# Fitting a minibinder to a lysine-rich site on an Rrf2 family protein

A surface that mixes lysines with exposed hydrophobic side chains asks two things of a binder: nonpolar groups to cover the greasy parts, and polar partners that keep the charges from being stranded. This was the problem posed by a site on an Rrf2 family protein from Hyphomicrobiales. All structures and binding outcomes described here were computed, and none was measured.

Target sequence: MLTKKGKYGLKAAVFLAHQPEGKALQVAEIADANHIPKKFLDVILGEMRHAGFLLSRKGKSGGYRLARGADQINVGALIRALDGPLAPLPCVGSTDYQPCPDCDGPNCTIRLLMAKAYAAIREVMDDCSLADLRDISGDRLQAFVDYI

Starting binder, a 67-residue minibinder: SAEEEFREMKRRIEADMVEAMYRNFLEENADDDDDDDDDDDETREANLRRFFREYEDEFEEYLADEI

Predicted starting complex, target first:
């Protein structure tokens, strides 16, 4: 489901969303603040930049920053860029049917159950922006937990 | 061997990520001319040993972390 790579990328993105608009942070700053191994984060931030979620700058005031406003960055899209579609089975998660080795056909009851579960996960993540995660606080934390 | 350890790490973590980390290591530790021939068996073995020595704490921390 969610990997360490996806978790670390999301933590870093939320941390950047807390920064003043346009402020870039270096990898070491992000890694230290979020308890992420720096060498792994370096790779992860690079992938996020390649996917269009981050911009990088060189120099003393350089580093990484969000490529667009936190309300414009979808959590589901970010996770898919890092971890892929995260489908629970090969026969779930895309428009293209990919039968498993022991496939009972398209009406397999296990497949149907997992497809429903996957759709529910996508609905939650695709309705969540980076700004929504950033804005979770004491009072809003309880409301967020109760909603989901 | 260091090469066997490298293949094992790629299986335990993710091949593309470990390859990217090694590439970054080579770039960070590129002295002028002695790191540009990584396809020589003796040079690659030495580079991989340095890579694992320098990144040991990073790998231990990553592998110990749980979701």
């Amino acid at each position: 489901m969610l990997t360490k790579k996806g978790k670390y990328g999301l933590k870093a993105a939320v941390f950047l969303a807390h920064q003043p608009e346009g402020k870039a942070l270096q990898v070491a700053e992000i890694a230290d603040a979020n308890h992420i191994p720096k060498k792994f984060l370096d790779v992860i931030l690079g992938e996020m930049r390649h996917a269009g979620f981050l911009l990088s700058r060189k120099g003393k005031s350089g580093g990484y920053r969000l490529a667009r406003g936190a309300d414009q960055i979808n959590v589901g899209a970010l996770i898919r860029a890092l971890d892929g579609p995260l489908a629970p089975l090969p026969c779930v998660g895309s428009t293209d049917y990919q039968p498993c080795p022991d496939c009972d056909g398209p009406n397999c009851t296990i497949r149907l159950l997992m497809a429903k579960a996957y759709a529910a996960i996508r609905e939650v993540m695709d309705d969540c922006s980076l700004a929504d995660l950033r804005d979770i606080s004491g009072d809003r934390l309880q409301a967020f937990v109760d909603y989901i | 061997s260091a090469e066997e350890e490298f293949r094992e790490m790629k299986r335990r973590i993710e091949a593309d990520m470990v390859e990217a980390m090694y590439r970054n290591f080579l770039e960070e530790n590129a002295d002028d001319d002695d790191d540009d021939d990584d396809d020589d068996d003796e040079t690659r073995e030495a580079n991989l040993r340095r890579f694992f020595r320098e990144y040991e704490d990073e790998f231990e921390e990553y592998l110990a972390d749980e979701i």

On the target, one helical stretch presented K4, K5, K7 and Y8, while a loop carrying H35, I36 and P37 led into another with K38, K39, F40, D42, V43 and I44. Each trial made several replacements in the incumbent, the best binder up to that point.

## The charged rim and the hydrophobic patch

Trial 1 was E14->V + E28->D + L63->K. Binder E14 had formed a salt bridge with target K5 while lying near target E47, binder E28 had paired with target K39 near target D42, and L63 had grazed target K4. Predicted binding was sharply reduced, and the variant had no reliable placement. Removing one acid, shortening another and adding a lysine may together have spoiled the charge match.

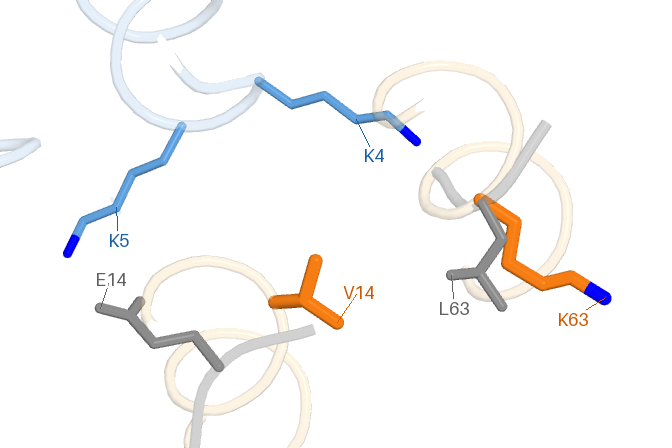
L63->K and E14->V near target K4 and K5, overlaid on the earlier pose, with old side chains gray, new ones orange and target residues blue. Only one of the repeated predictions is pictured each time, with dashes for its possible hydrogen bonds; some don't hold up in repeat predictions, and the text doesn't count them.

Trial 2 combined E14->I + M17->Q + I67->E. Besides the E14 salt bridge, this involved binder M17, which had rested on target K5, F40 and V43, and I67, which had lain against target T3 and K4. The variant was expected to be a far weaker binder. No dependable complex emerged, perhaps because glutamine brought a polar amide onto a nonpolar patch.

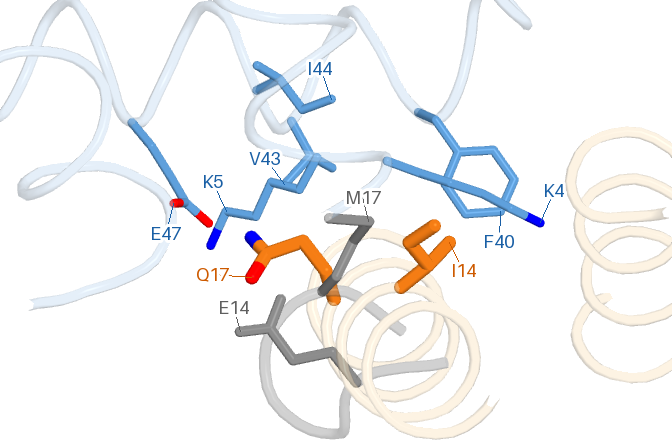
M17->Q and E14->I, overlaid on the earlier pose, with target K5, F40, V43 and E47.

In trial 3, A20->L + Y55->N + E58->L, binder A20 had touched target V43 and Y55 had leaned on target K39. Binder E58 had covered target P37, K39 and F40 and hydrogen-bonded to the backbone of K38 and K39. This design came out far behind in the prediction, with its position unresolved. Leucine's side chain cannot make those hydrogen bonds, one plausible cost among several.

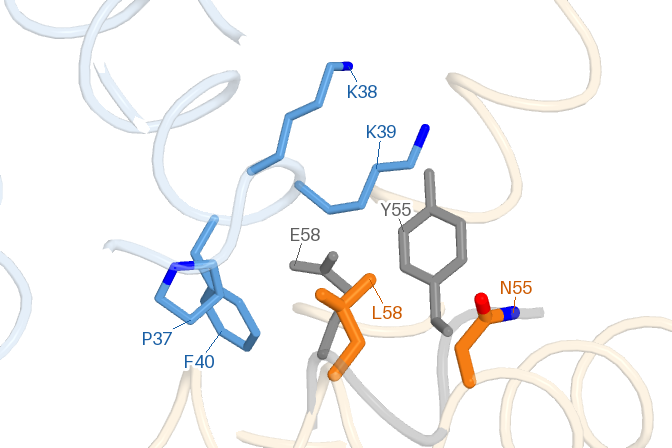
E58->L and Y55->N, overlaid on the earlier pose, beside target P37, K38, K39 and F40.

Trial 4, I13->Q + A20->G, changed the binder residues that had met target F40 and V43, respectively. Predicted binding fell steeply, and the model could not place the binder with confidence. Both replacements reduced nonpolar cover, and glycine may also have loosened the helix.

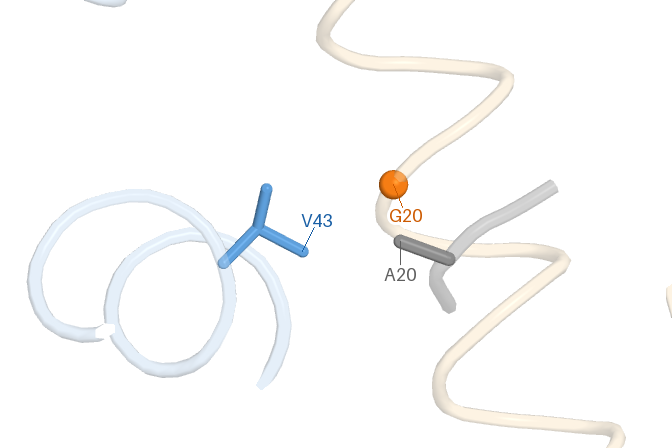
A20->G beside target V43.

## Around the start of the target's F40 helix

Trial 5 introduced M21->L + E58->D + E66->P. Binder M21 had contacted only target F40, E58 had held the backbone of target K38 and K39, and E66 had brushed target K4. Predicted binding was improved, and the variant became the incumbent with all three replacements.

Binder L21 now reached target K39, F40 and V43, D58 kept the contacts of the longer glutamate, and P66 made no lasting contact. Elsewhere, binder M17 gained target I44, Y62 gained target P37, and D65 formed a salt bridge with target K7. Binder E14 lost both its pairing with target K5 and its closeness to target E47. Branched leucine may have filled the patch better, and a short aspartate suits the exposed backbone NH groups at the start of a helix, but no replacement was tested alone.

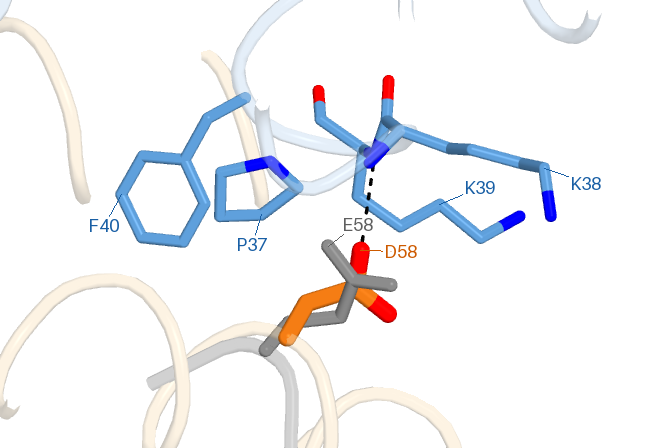
E58->D against target P37, K38, K39 and F40.

Trial 6 tried A20->G + D58->E + F59->Y, where binder A20 had touched target V43, D58 had bonded to the backbone of target K38 and K39, and F59 had met target F40. The prediction put it far behind the incumbent and gave no trustworthy arrangement. Since the starting design had bound with E58 in the model, the lost methyl or the added hydroxyl seemed a likelier cause.

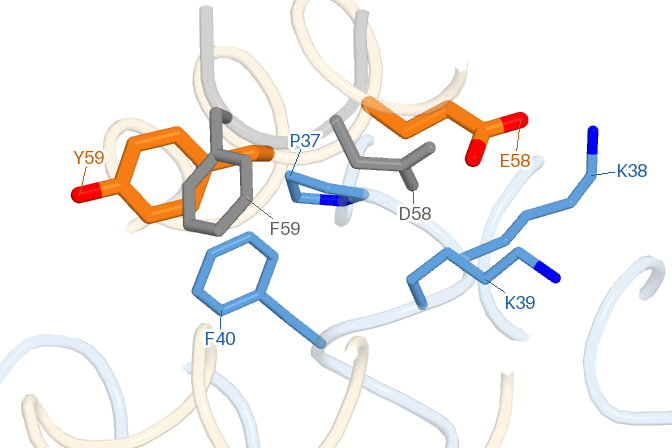
D58->E and F59->Y, overlaid on the earlier pose, with target P37, K38, K39 and F40.

## The aromatic cluster and its polar edge

Trial 7 was M17->Y + F59->W + Y62->W. All three binder residues had touched target F40. M17 had also reached target K5, V43 and I44, while Y62 had contacted target K4, Y8 and P37, with a backbone hydrogen bond to K4. A much weaker binder was predicted, with no settled binding mode. Three bulkier side chains probably crowded the same target ring.

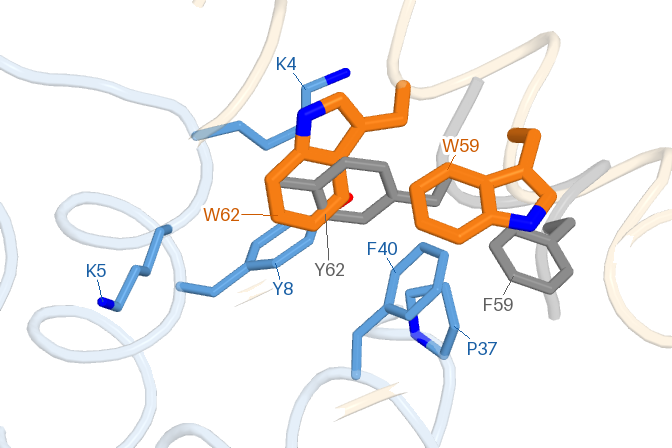
Y62->W and F59->W among target K4, Y8, P37 and F40.

Trial 8, E61->L + Y62->V + D65->E, altered binder E61, which had sat on target P37, and the widely connected Y62. It also altered D65, which had paired with target K7 and hydrogen-bonded to target Y8 and, through backbone, to K4. Predicted binding was greatly reduced, and the docking was uncertain. Valine could hardly span what tyrosine had covered, and a longer acid may have misaligned the polar network.

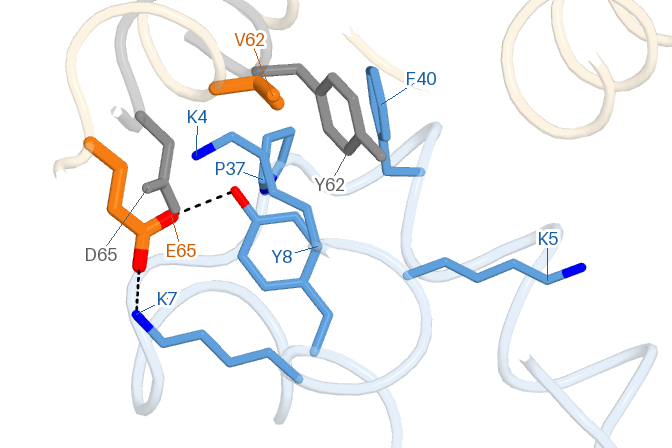
Y62->V and D65->E with target K4, K7, Y8, P37 and F40.

Trial 9 paired D58->E + E61->Y. Both binder residues had lain on target P37, with D58 also gripping the backbone just beyond it. The variant came out behind in the prediction. E58 kept the same contacts, and Y61 touched target H35 and P37 and hydrogen-bonded to the H35 backbone. Binder E14, D16 and Y62 gained polar links to target K5, while D65 stopped packing against target K4. These contacts did not readily explain the decline.

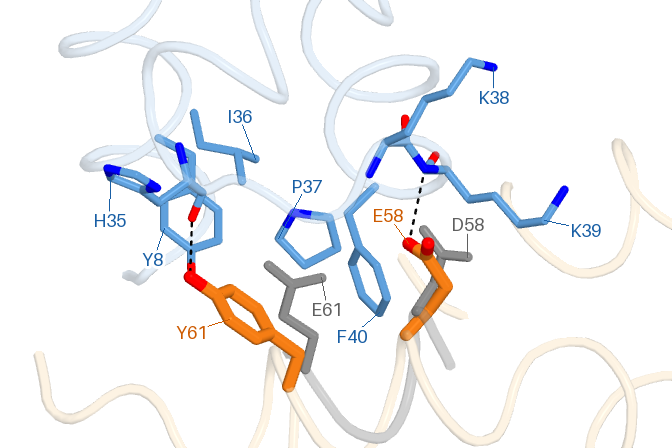
D58->E and E61->Y along target H35 to F40.

## The binder's tail and the target's H35 loop

Trial 10 made M17->V + E28->H + I67->E. Binder M17 had spanned target K5, F40, V43 and I44, E28 had paired with target K39, and I67 had rested on target K4 and K7. Predicted binding dropped heavily.

Binder V17 kept only target K5 and F40, H28 had no stable partner, and E67 merely skimmed target K7. Binder D58 lost target P37 and both backbone hydrogen bonds. New links from binder E14 and D16 to the target's K4 and K5 region apparently could not offset the shorter hydrophobic reach and the lost polar anchors.

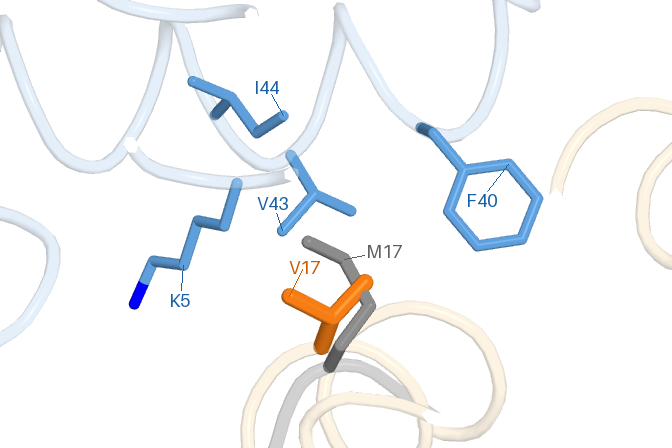
M17->V facing target K5, F40, V43 and I44.

Trial 11 was E61->Q + I67->Q. Binder E61 had touched target P37, and I67 had lain against target K4 and K7. This variant was expected to be a stronger binder and became the incumbent, carrying both glutamines forward.

Binder Q61 stayed on target P37 and added a hydrogen bond to the backbone of target H35, while Q67 only grazed the two lysines. An amide can donate a hydrogen bond to a backbone carbonyl, which a carboxylate cannot. That may have helped, although Y61 had also bonded to this backbone in a design predicted to be weaker, and the polar tail residue could have contributed.

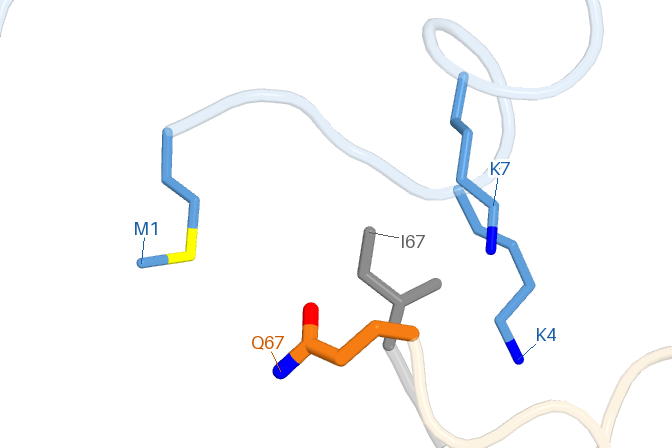
I67->Q near target M1, K4 and K7.

## Side chains surrounding target F40 and P37

In trial 12, N24->R + F59->W, binder N24 had lightly touched target D42 and V43, and F59 had sat against target F40. The variant fell far behind in the prediction and found no convincing pose. Arginine might have paired with D42, but it also brought positive charge toward a lysine-rich face, and tryptophan may have been too large.

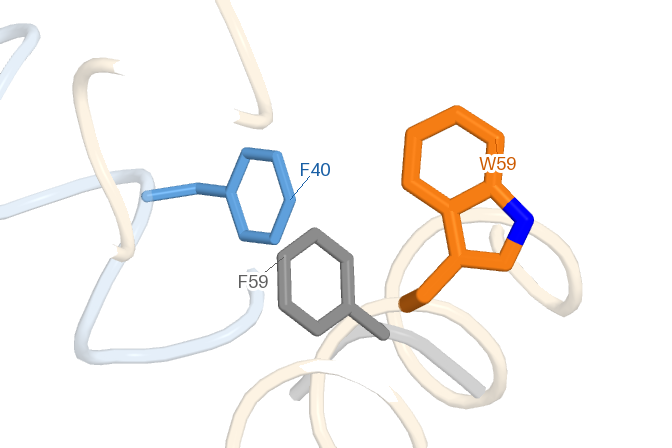
F59->W, overlaid on the earlier pose, beside target F40.

Trial 13 combined M17->V + Q61->A + D65->N. Binder M17 had covered the hydrophobic patch, Q61 had contacted target H35 and P37, and D65 had linked target K4, K7 and Y8. Predicted binding was much reduced, leaving the geometry in doubt. Reach, a hydrogen-bonding group and a charge were removed together, so their costs could not be separated.

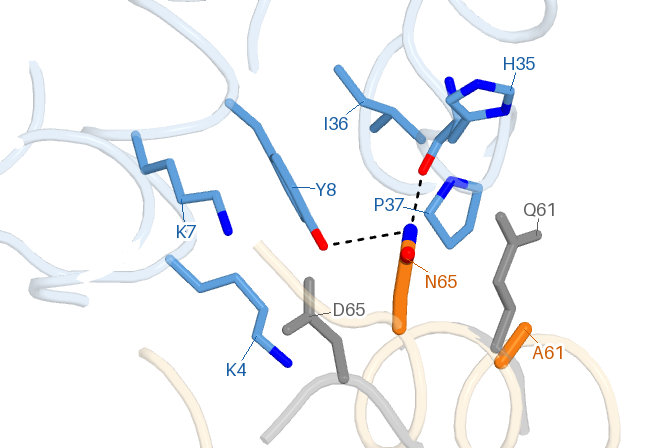
D65->N and Q61->A with target K4, K7, Y8, H35 and P37.

Trial 14 was E14->Y + F59->L. Binder E14 had by then only brushed target K5, while F59 had contacted target F40. The result was expected to be a far weaker binder.

Both new side chains touched target F40, but the binder shifted. Its E5, F6 and I13 met target P90, M1 and K5, respectively, while I13 left target F40, M17 left target V43, and D65 lost its salt bridge to target K7. Rearranging the rings around F40 seemed to have pulled other contacts out of register.

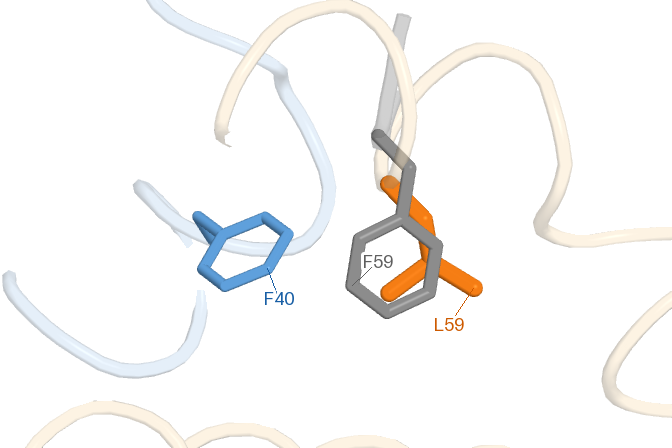
F59->L beside target F40.

Trial 15, E14->Q + M17->F + F59->M, changed binder E14, at the fringe of target K5, and two residues that had flanked target F40. It too came out far behind in the prediction, without a credible placement. Trading ring and flexible chain between positions 17 and 59 preserved hydrophobicity but probably not shape.

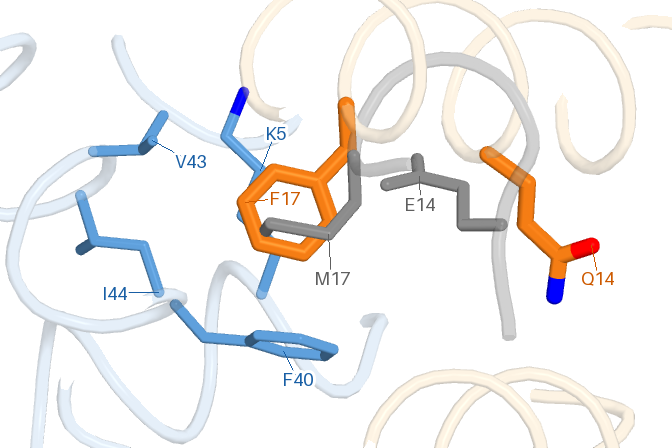
M17->F and E14->Q with target K5, F40, V43 and I44.

Trial 16 tested I13->V + Q61->A + L63->Y. Binder I13 had rested on target F40, Q61 had engaged target H35 and P37, and L63 had grazed target K4. Predicted binding was reduced. V13 scarcely reached F40, A61 kept P37 without the H35 hydrogen bond, and Y63 found no consistent contact. The two shortened side chains were the likely cause.

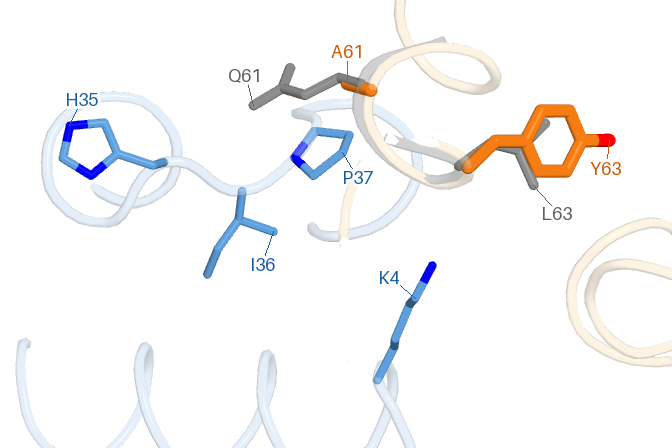
Q61->A and L63->Y with target K4, H35, I36 and P37.

## What the target wants from a binder

The best design overall was that of trial 11, carrying M21->L + E58->D + E61->Q + E66->P + I67->Q. It came out far ahead of the start in the prediction, with a confidently modelled interface.

Final binder sequence: SAEEEFREMKRRIEADMVEALYRNFLEENADDDDDDDDDDDETREANLRRFFREYEDDFEQYLADPQ

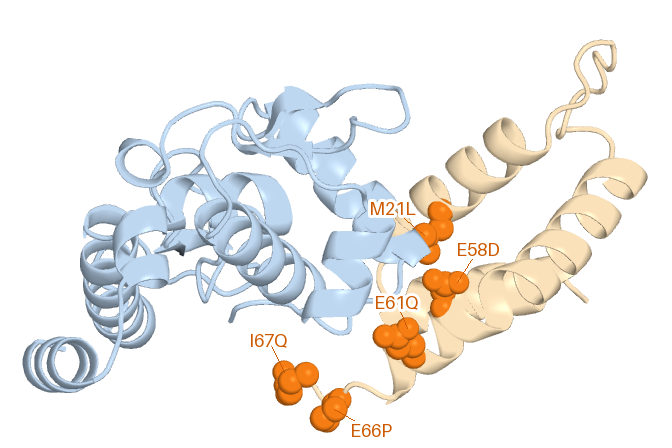
The whole final complex, with the target pale blue, the binder pale orange and side chains that differ from the start as orange spheres.

The predictions favored a close-fitting nonpolar shell around target F40 and V43, built from binder I13, M17, A20, L21, F59 and Y62. Position 17 appeared to need a long, flexible chain, and position 59 a phenylalanine. Around this shell, they favored acids at binder 28 for target K39, at 58 for the backbone of target K38 and K39, and at 65 for target K7 and Y8. Binder Y55 covered target K39, and an amide at 61 reached target H35.

Because replacements always came in groups, the cautions apply to combinations. The predictions disfavored designs that enlarged, shrank or added polarity to the shell's side chains, or that removed those acids. They tolerated losing the salt bridge to target K5 and most of the tail's packing, and extra contacts at the rim did not rescue a disturbed core.